# Antibody replacements against an archaeal aspartyl protease

The target is an aspartyl protease from unclassified Euryarchaeota, possibly one domain of it.

Target sequence: MGIVHCNATLFSPDRSRSAAIELLVDTGSTLTWVPEEIATELGVRPSGIGEFQTGDGKTIHRPIGEAPLEVAGRRLTVPIAFARPEDARVLGVTAMEILTLVVDPVTRSLSATGRYLFLRLAA

Starting antibody Fv, numbered sequentially along each chain: VH: QVQLQQPGAELVKPGTSMKLSCKASGYSFKFSQMHWVKQRPGQGLEWIGMIDLFNGEIKYNENFKSKATLTVDKSSSTAYMQFSSLTSEDSAVYYCVRRPLIVDDPNRLNVYWGQGTTLTVSS VL: DIVLTQSPASLAVSLGQRATISCRASESLDEDRMQVLHWYQQKPGQPPKLLIFRVSELASGIPVRFSGSGSRTDFTLTINPVEADDVATYYCHQSPFSTGTFGSGTKLEIK

Structure prediction before any mutation:
């Protein structure tokens, strides 16, 4: 799969302010990583500390939280990590699932299906 | 409240180099991108490039990579575009365009255009 | 990079009639890239003015007689009814974070 970027909008908790950010689509990342300084300026507060294993096998710790995020016209609150300048800024799998986003690896297009799975049948 | 100040006109000789300025006022310079756009008389708009004031990234239109250099002076909130060697083909109006990364009304696209500098390169 | 081709290059429309301006992208735009497709109006001696953003959303202070539509490769700006104040050049524009691209422009005149 080639490199795919998206035009994301991160919102303040009351949604009165927003920030435009470019994120690399990364199905290998659980959380969406947004620039810490931008999130802080929007008043997005950490709710905990996350432990992460990087691609070189090192373990790092970063603040984590949640914020409304819009990608491809879909907006919902998603879990985030607060990226330092040296960290990658990525759209992670939980945001992709919450926003119903899919990537076509041939065309490198990003779209929202608008559908969630609920596969439990009535008894 | 956001203003971009550009000199109204500049008259220069071919073969010289020159730096066009774009001074931002009103508030934070850091959380924005500065773009530059060229328009020859009676012709369309051409994107030259941008400098991201938050992360330091610079991108150029391929047609302008050898012609223009984008820089900033953060202490004076001024963006610059420097020409390497001017020709009559560089005679045009040059706009700086500020694209805030953080906006106070997420239901609007906040893009601010300078009034443009008319550059005349006379032989 | 995406190329935006507008048609027609110029258009003459009677007052009170409908003007339709087309913008064709060289690649199919997905829903993410449509979020950064906009329309600008430019009158002589002025910088461009935002009319429509995100394909179809009306910018602040712009009359409802302007509208935008489209998807994938084909996008349309519609002015209905055309008024004398609408004499201008119109540009579609795609502004992803990594590049910026303007359409070739469409000049609107009154017949």
């Amino acid at each position: 799969m080639g490199i795919v970027h998206c035009n994301a909008t991160l919102f303040s908790p009351d949604r009165s302010r927003s920030a435009a950010i470019e994120l690399l689509v990364d199905t290998g990342s659980t959380l969406t990583w947004v620039p810490e300084e931008i999130a802080t300026e929007l008043g997005v507060r950490p709710s905990g500390i996350g432990e992460f294993q990087t691609g070189d096998g090192k373990t790092i710790h970063r603040p984590i939280g949640e914020a409304p995020l819009e990608v491809a016209g879909r907006r919902l609150t998603v879990p985030i990590a607060f990226a330092r300048p040296e960290d990658a800024r990525v759209l992670g799998v939980t945001a992709m699932e919450i926003l119903t986003l899919v990537v076509d690896p041939v065309t490198r297009s990003l779209s929202a299906t608008g559908r969630y799975l609920f596969l439990r049948l009535a008894a | 409240q956001v203003q971009l100040q550009q000199p109204g006109a500049e008259l220069v000789k071919p073969g010289t180099s020159m730096k066009l300025s774009c001074k931002a006022s009103g508030y934070s310079f850091k959380f924005s991108q500065m773009h530059w756009v060229k328009q020859r008389p009676g012709q369309g708009l051409e994107w030259i490039g941008m400098i991201d004031l938050f992360n330091g990234e610079i991108k150029y239109n391929e047609n302008f990579k050898s012609k223009a250099t984008l820089t900033v002076d953060k202490s004076s909130s001024t963006a610059y575009m420097q020409f390497s060697s001017l020709t009559s083909e560089d005679s045009a109006v040059y706009y700086c365009v500020r694209r805030p990364l953080i906006v106070d009304d997420p239901n609007r696209l906040n893009v601010y255009w300078g009034q443009g500098t008319t550059l005349t390169v006379s032989s | 990079d995406i190329v935006l081709t507008q048609s027609p290059a110029s258009l003459a429309v009677s007052l009170g009639q409908r003007a339709t301006i087309s913008c064709r992208a060289s690649e199919s735009l997905d829903e993410d890239r449509m979020q950064v497709l906009h329309w600008y109006q430019q009158k002589p001696g002025q910088p461009p003015k935002l009319l429509i953003f995100r394909v179809s959303e009306l910018a602040s202070g712009i009359p409802v007689r302007f509208s935008g539509s489209g998807s994938r490769t084909d996008f349309t700006l519609t002015i209905n009814p055309v008024e004398a104040d609408d004499v201008a050049t119109y540009y579609c524009h795609q502004s992803p974070f990594s590049t910026g691209t303007f359409g070739s422009g469409t000049k609107l005149e009154i017949k």

All structures and binding outcomes here are computed, and none has been measured.

## Heavy-chain I102→T / light-chain D30→A

What happens to binding if we introduce this pair? Predicted binding falls sharply, with no reliable pose. In the template, our running best, heavy-chain I102 rests against the target's helical E41, while light-chain D30 hydrogen-bonds to the backbone of target L110. Threonine offers less nonpolar surface and alanine lacks the carboxylate, so either could be responsible.

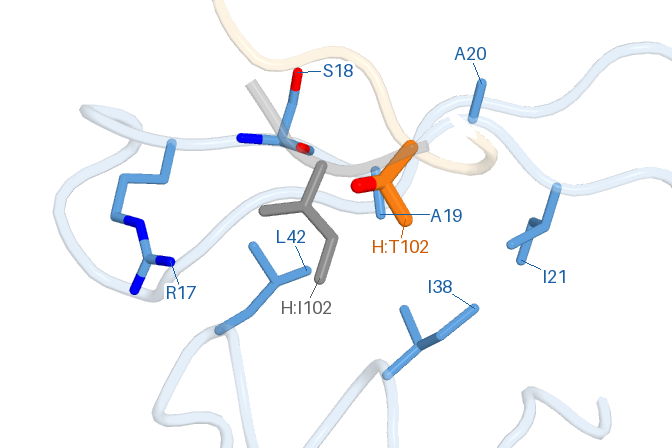
Heavy-chain I102→T laid onto the template's pose near target A19, I38 and L42, with the old side chain gray, the new orange and target residues blue. Only one of the repeated predictions is pictured each time, with dashes for its possible hydrogen bonds; the text counts only contacts that most of the models share.

## Heavy-chain N55→D/P100→L and light-chain E31→P/T99→S

What is the consequence of these replacements? Predicted binding is reduced. Only light-chain E31 had steady contacts, touching target A72 and S111 and hydrogen-bonding to the A112 backbone. Proline keeps none of them, making it the likeliest cause. Heavy-chain D55 merely grazes target R89.

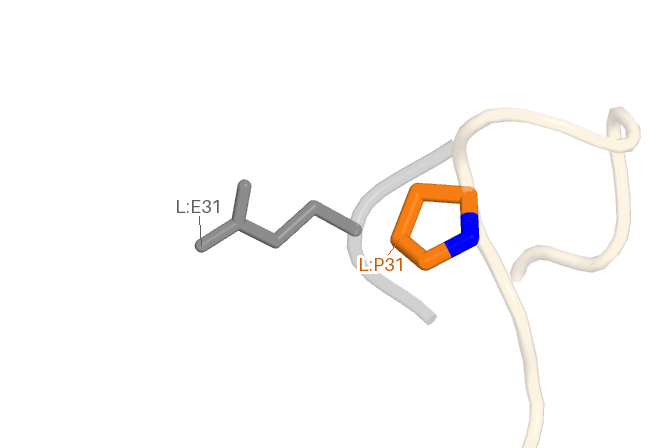
Light-chain E31→P, with the old binder laid onto the new pose and no target residue close enough to draw.

## Heavy-chain I102→S/P106→V

Does this pair cost us anything? Yes, much predicted binding is lost, and no dependable pose emerges. Both residues sit in CDR-H3, where P106 lies against target F11 and S16. Serine gives up I102's bulk and valine removes proline's backbone constraint, which may unsettle the loop.

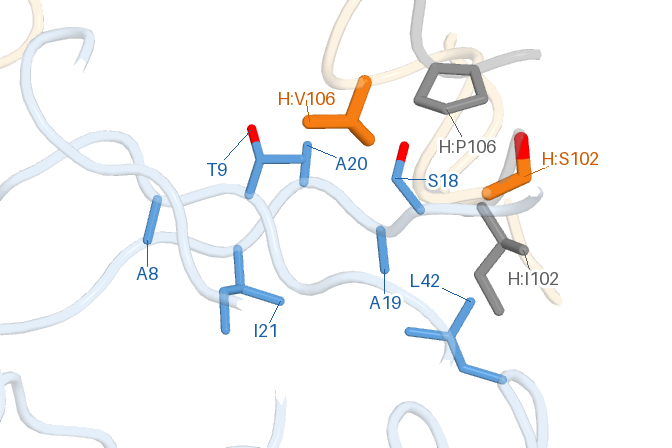
Heavy-chain I102→S/P106→V laid onto the template's pose near target S18, A19 and L42.

## Heavy-chain F31→W/D104→H and light-chain D30→S/D32→S

Suppose we make these replacements: how does binding respond? It is predicted to decrease. Heavy-chain W31 keeps phenylalanine's contacts with target E37, I38 and E41, and H104 gains a hydrogen bond to the target's S16 backbone. But both light-chain serines lose touch, forfeiting the aspartates' hydrogen bonds to target L110 and N7, which probably outweighs the gain.

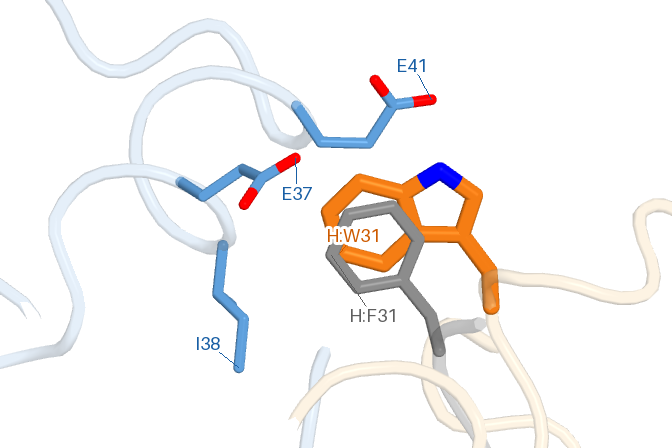
Heavy-chain F31→W beside target E37, I38 and E41.

## Heavy-chain K30→E / light-chain R54→Y

What follows from these replacements? Computed binding is greatly reduced, leaving no trustworthy pose. Heavy-chain K30 forms a salt bridge with target E37, and glutamate would plausibly turn that attraction into repulsion. Light-chain R54 had no steady contact to lose.

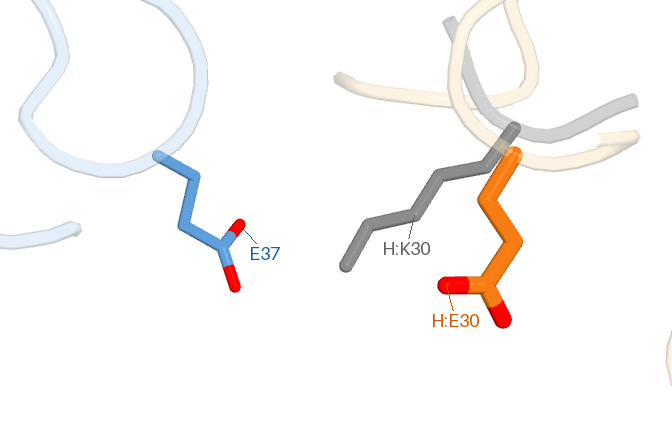
Heavy-chain K30→E beside target E37.

## Heavy-chain I102→L / light-chain D30→E

Is there a price for these conservative replacements? Yes, a large one in predicted binding, and the pose becomes uncertain. Leucine moves a branch at the contact with target E41, and glutamate lengthens the side chain bonded to target L110. Shape may therefore matter at one or both sites.

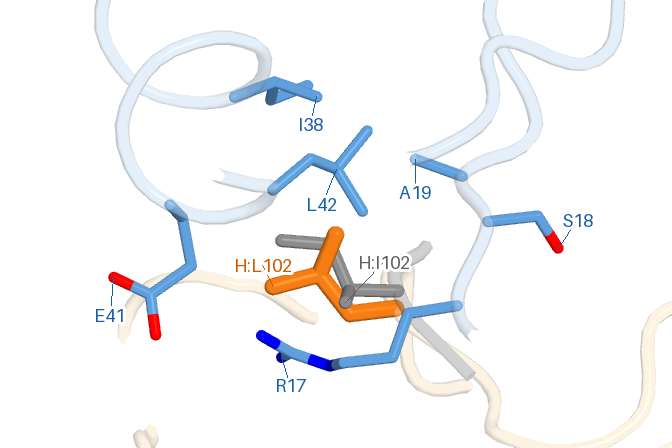
Heavy-chain I102→L near target A19, E41 and L42.

## Heavy-chain F31→Q/P106→L

What happens when we introduce these together? Modelled binding drops steeply, without a credible pose. Glutamine removes the ring lying against the target's E37–E41 helix, and leucine replaces the rigid proline beside target F11. We cannot separate the two effects.

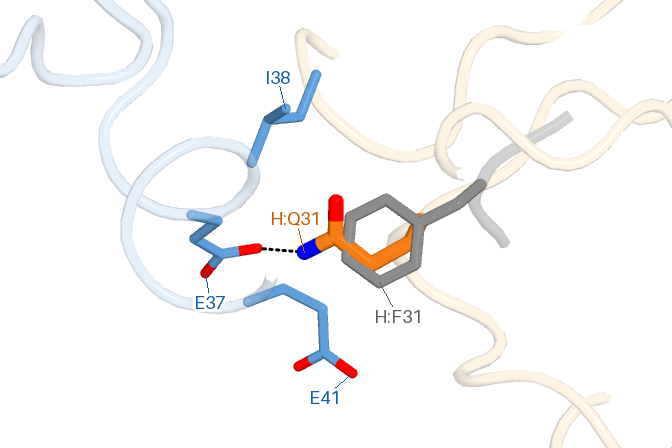
Heavy-chain F31→Q beside target E37, I38 and E41.

## Heavy-chain K30→S/F31→Y

What is the net effect here? Predicted binding is reduced. Tyrosine keeps a ring on the target helix and adds a hydrogen bond to E37, though it loses contact with E41. Serine abandons the salt bridge to E37, and the new bond apparently cannot compensate.

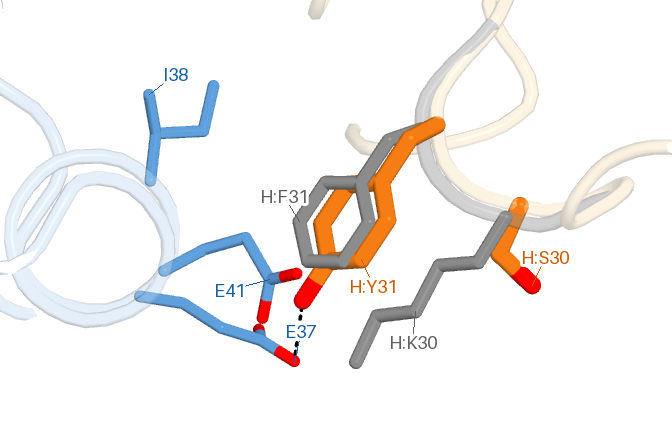
Heavy-chain K30→S/F31→Y beside target E37, I38 and E41.

## Heavy-chain F31→R/V103→A and light-chain E31→W/V36→Q

Do these replacements cost binding? Yes, the predicted loss is large, and no convincing pose remains. In the template, heavy-chain F31 meets the target helix and V103 pairs backbones with target S18, while light-chain E31 bonds to target A112 and V36 touches target N7. With so many contacts altered, blame cannot be assigned.

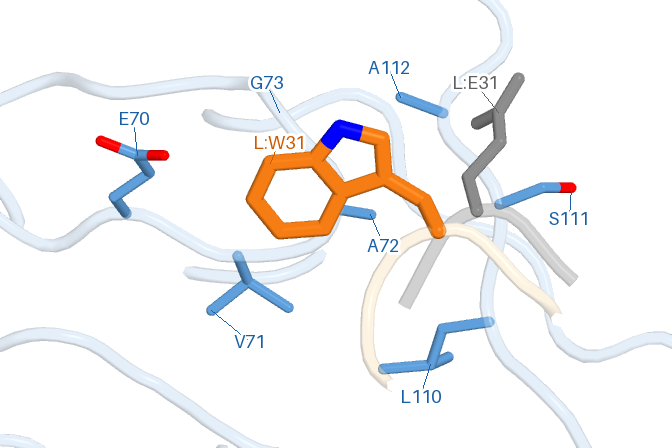
Light-chain E31→W near target A72, S111 and A112.

## Light-chain D30→G/E31→D

What happens to binding with this pair in CDR-L1? It is predicted to increase, and this variant becomes the template. Glycine surrenders D30's hydrogen bond and only brushes the target. The shorter D31 keeps the bond to target A112 and adds one from its backbone to target S111.

Nearby, light-chain D32 now pairs backbones with target L110 and R33 touches target S109, while heavy-chain K59 gains a salt bridge to target E22. Glycine's flexibility and aspartate's shorter reach may together seat the loop closer to the target strand.

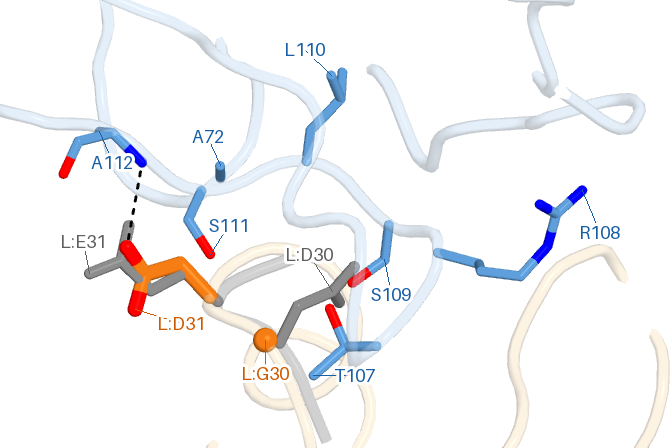
Light-chain D30→G/E31→D along target S109, L110, S111 and A112.

## Heavy-chain D105→I / light-chain D32→S

What is the consequence of replacing these aspartates? Predicted binding is much reduced. Heavy-chain I105 gains contacts with target F11, S16 and R17, but its neighbor P106 loses F11 and S16, and heavy-chain D104 loses a salt bridge to target R17. Light-chain S32 still reaches target L110 but gives up C6 and N7. The new contacts seem to displace better ones.

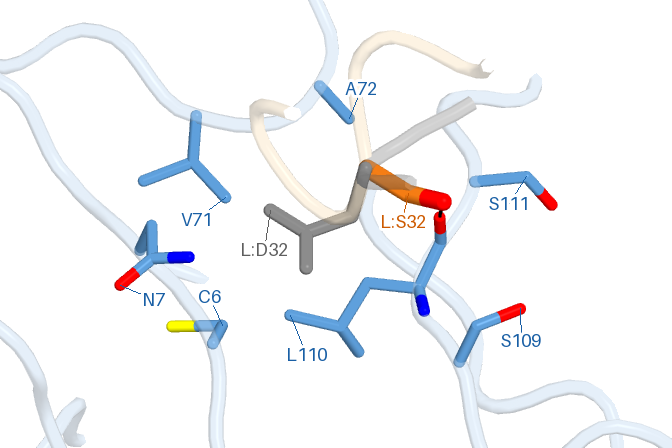
Light-chain D32→S near target C6, N7 and L110.

## Heavy-chain I102→V/P106→L and light-chain G30→K/D32→E

Do we lose anything here? Yes, predicted binding falls a long way, and the pose shifts. Heavy-chain V102 keeps target E41 but loses A19, while L106 loses all of proline's contacts. Light-chain K30 finds no steady partner, and E32 loses the bonds to target N7, perhaps because it is too long.

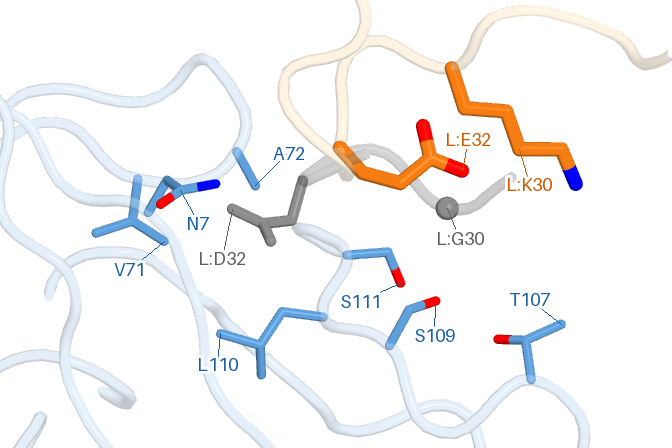
Light-chain G30→K/D32→E near target N7, S109 and L110.

## Heavy-chain F31→Y/P100→L/N110→G and light-chain V36→T

What happens if we add this set? Predicted binding increases, and these replacements join the template. Heavy-chain Y31 gives up target I38 but hydrogen-bonds to E37, this time with the K30 salt bridge intact. Light-chain T36 touches target N7 as valine did. Heavy-chain positions 100 and 110 make no steady contact but could influence loop shape, so tyrosine cannot take sole credit.

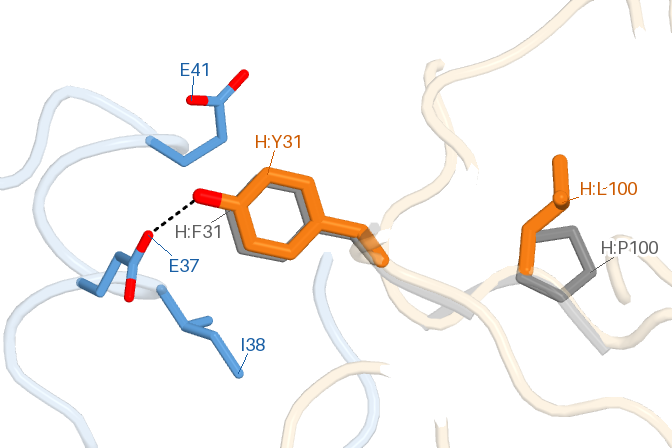
Heavy-chain F31→Y/P100→L, with target E37, I38 and E41.

## Heavy-chain L109→P / light-chain E57→N

What do these do to binding? It is predicted to be about the same, and the template stays. Neither position steadily touches the target before or after, which may explain the tolerance.

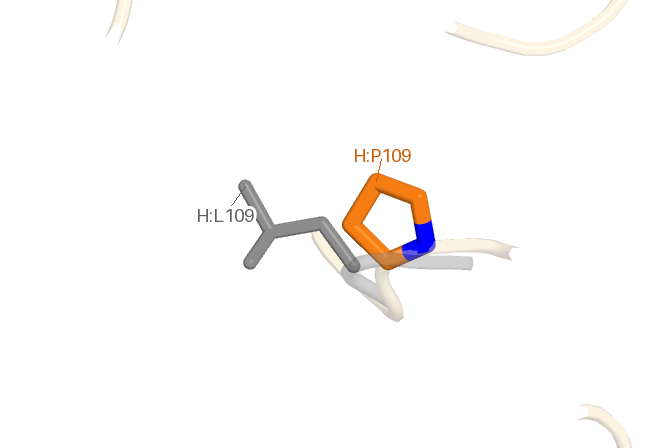
Heavy-chain L109→P, with no target residue close enough to draw.

## Heavy-chain Y31→L/F54→V/D104→S and light-chain D31→L

Does this combination cost us? Yes, heavily, by prediction. Heavy-chain L31 cannot hydrogen-bond to target E37, V54 loses the ring's contacts with target P35 and I38, and S104 loses the salt bridge to target R17. Light-chain L31 retains only target A72, shedding its bonds to the L110–A112 strand. These losses probably add up.

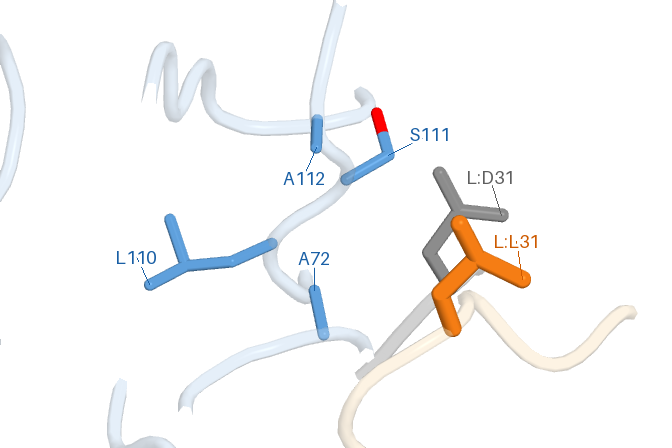
Light-chain D31→L near target A72, L110, S111 and A112.

## Light-chain G30→R/D31→Y/R33→K/F97→L

How does binding respond to these replacements? The model predicts a large decrease. Light-chain R30 only grazes the target, and Y31 touches target L110 and S111 without aspartate's hydrogen bonds. Light-chain K33 gains a bond to the target's T107 backbone, but L97 loses one to target N7. Bulkier residues at 30 and 31 may spoil the loop's close fit.

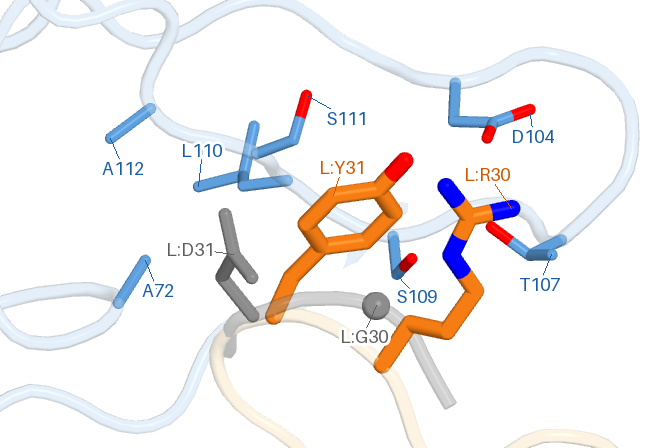
Light-chain G30→R/D31→Y near target S109, L110, S111 and A112.

## Heavy-chain L101→M/V103→L

What is the consequence of these hydrophobic replacements? Predicted binding is greatly reduced. Both positions keep their backbone bonds, to target A20 and S18 respectively, yet the pose shifts. Heavy-chain F54 loses target P35, and K59 loses its salt bridge to target E22. Side-chain shape here seems to position the rest of the antibody.

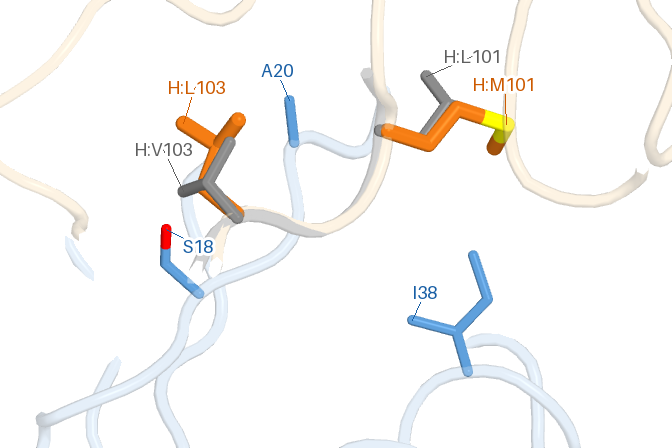
Heavy-chain L101→M/V103→L near target S18, A20 and I38.

## The resulting design

The best design carries heavy-chain F31→Y/P100→L/N110→G and light-chain D30→G/E31→D/V36→T. It has a confidently modelled interface and is predicted to bind far better than the start.

Final sequences: VH: QVQLQQPGAELVKPGTSMKLSCKASGYSFKYSQMHWVKQRPGQGLEWIGMIDLFNGEIKYNENFKSKATLTVDKSSSTAYMQFSSLTSEDSAVYYCVRRLLIVDDPNRLGVYWGQGTTLTVSS VL: DIVLTQSPASLAVSLGQRATISCRASESLGDDRMQTLHWYQQKPGQPPKLLIFRVSELASGIPVRFSGSGSRTDFTLTINPVEADDVATYYCHQSPFSTGTFGSGTKLEIK

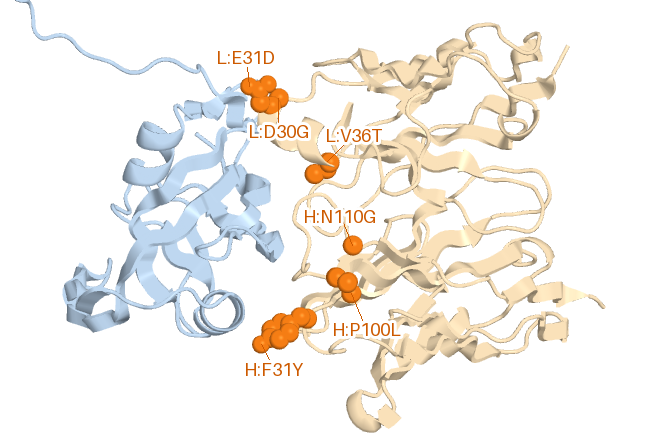
The whole final complex, with the target pale blue, the binder pale orange and side chains that differ from the start as orange spheres.

## What does this target want?

At the target's E37–E41 helix, the predictions favor a positive charge at heavy-chain 30 and aromatic rings at 31 and 54, with tyrosine at 31 alongside the lysine. Along target S16–A20, they favor backbone pairing through heavy-chain L101 and V103, flanked by snugly fitting I102 and P106. Salt bridges from heavy-chain D104 to target R17 and from K59 to target E22 complete that side.

Against target N7 and L110–A112, they favor a compact light-chain loop, with glycine at 30, short hydrogen-bonding aspartates at 31 and 32, and F97 nearby.

They disfavor bulk in that loop, losing the salt bridge to target E37, and even conservative reshaping of the CDR-H3 contacts. Every trial combined replacements, so each single-position preference remains an inference.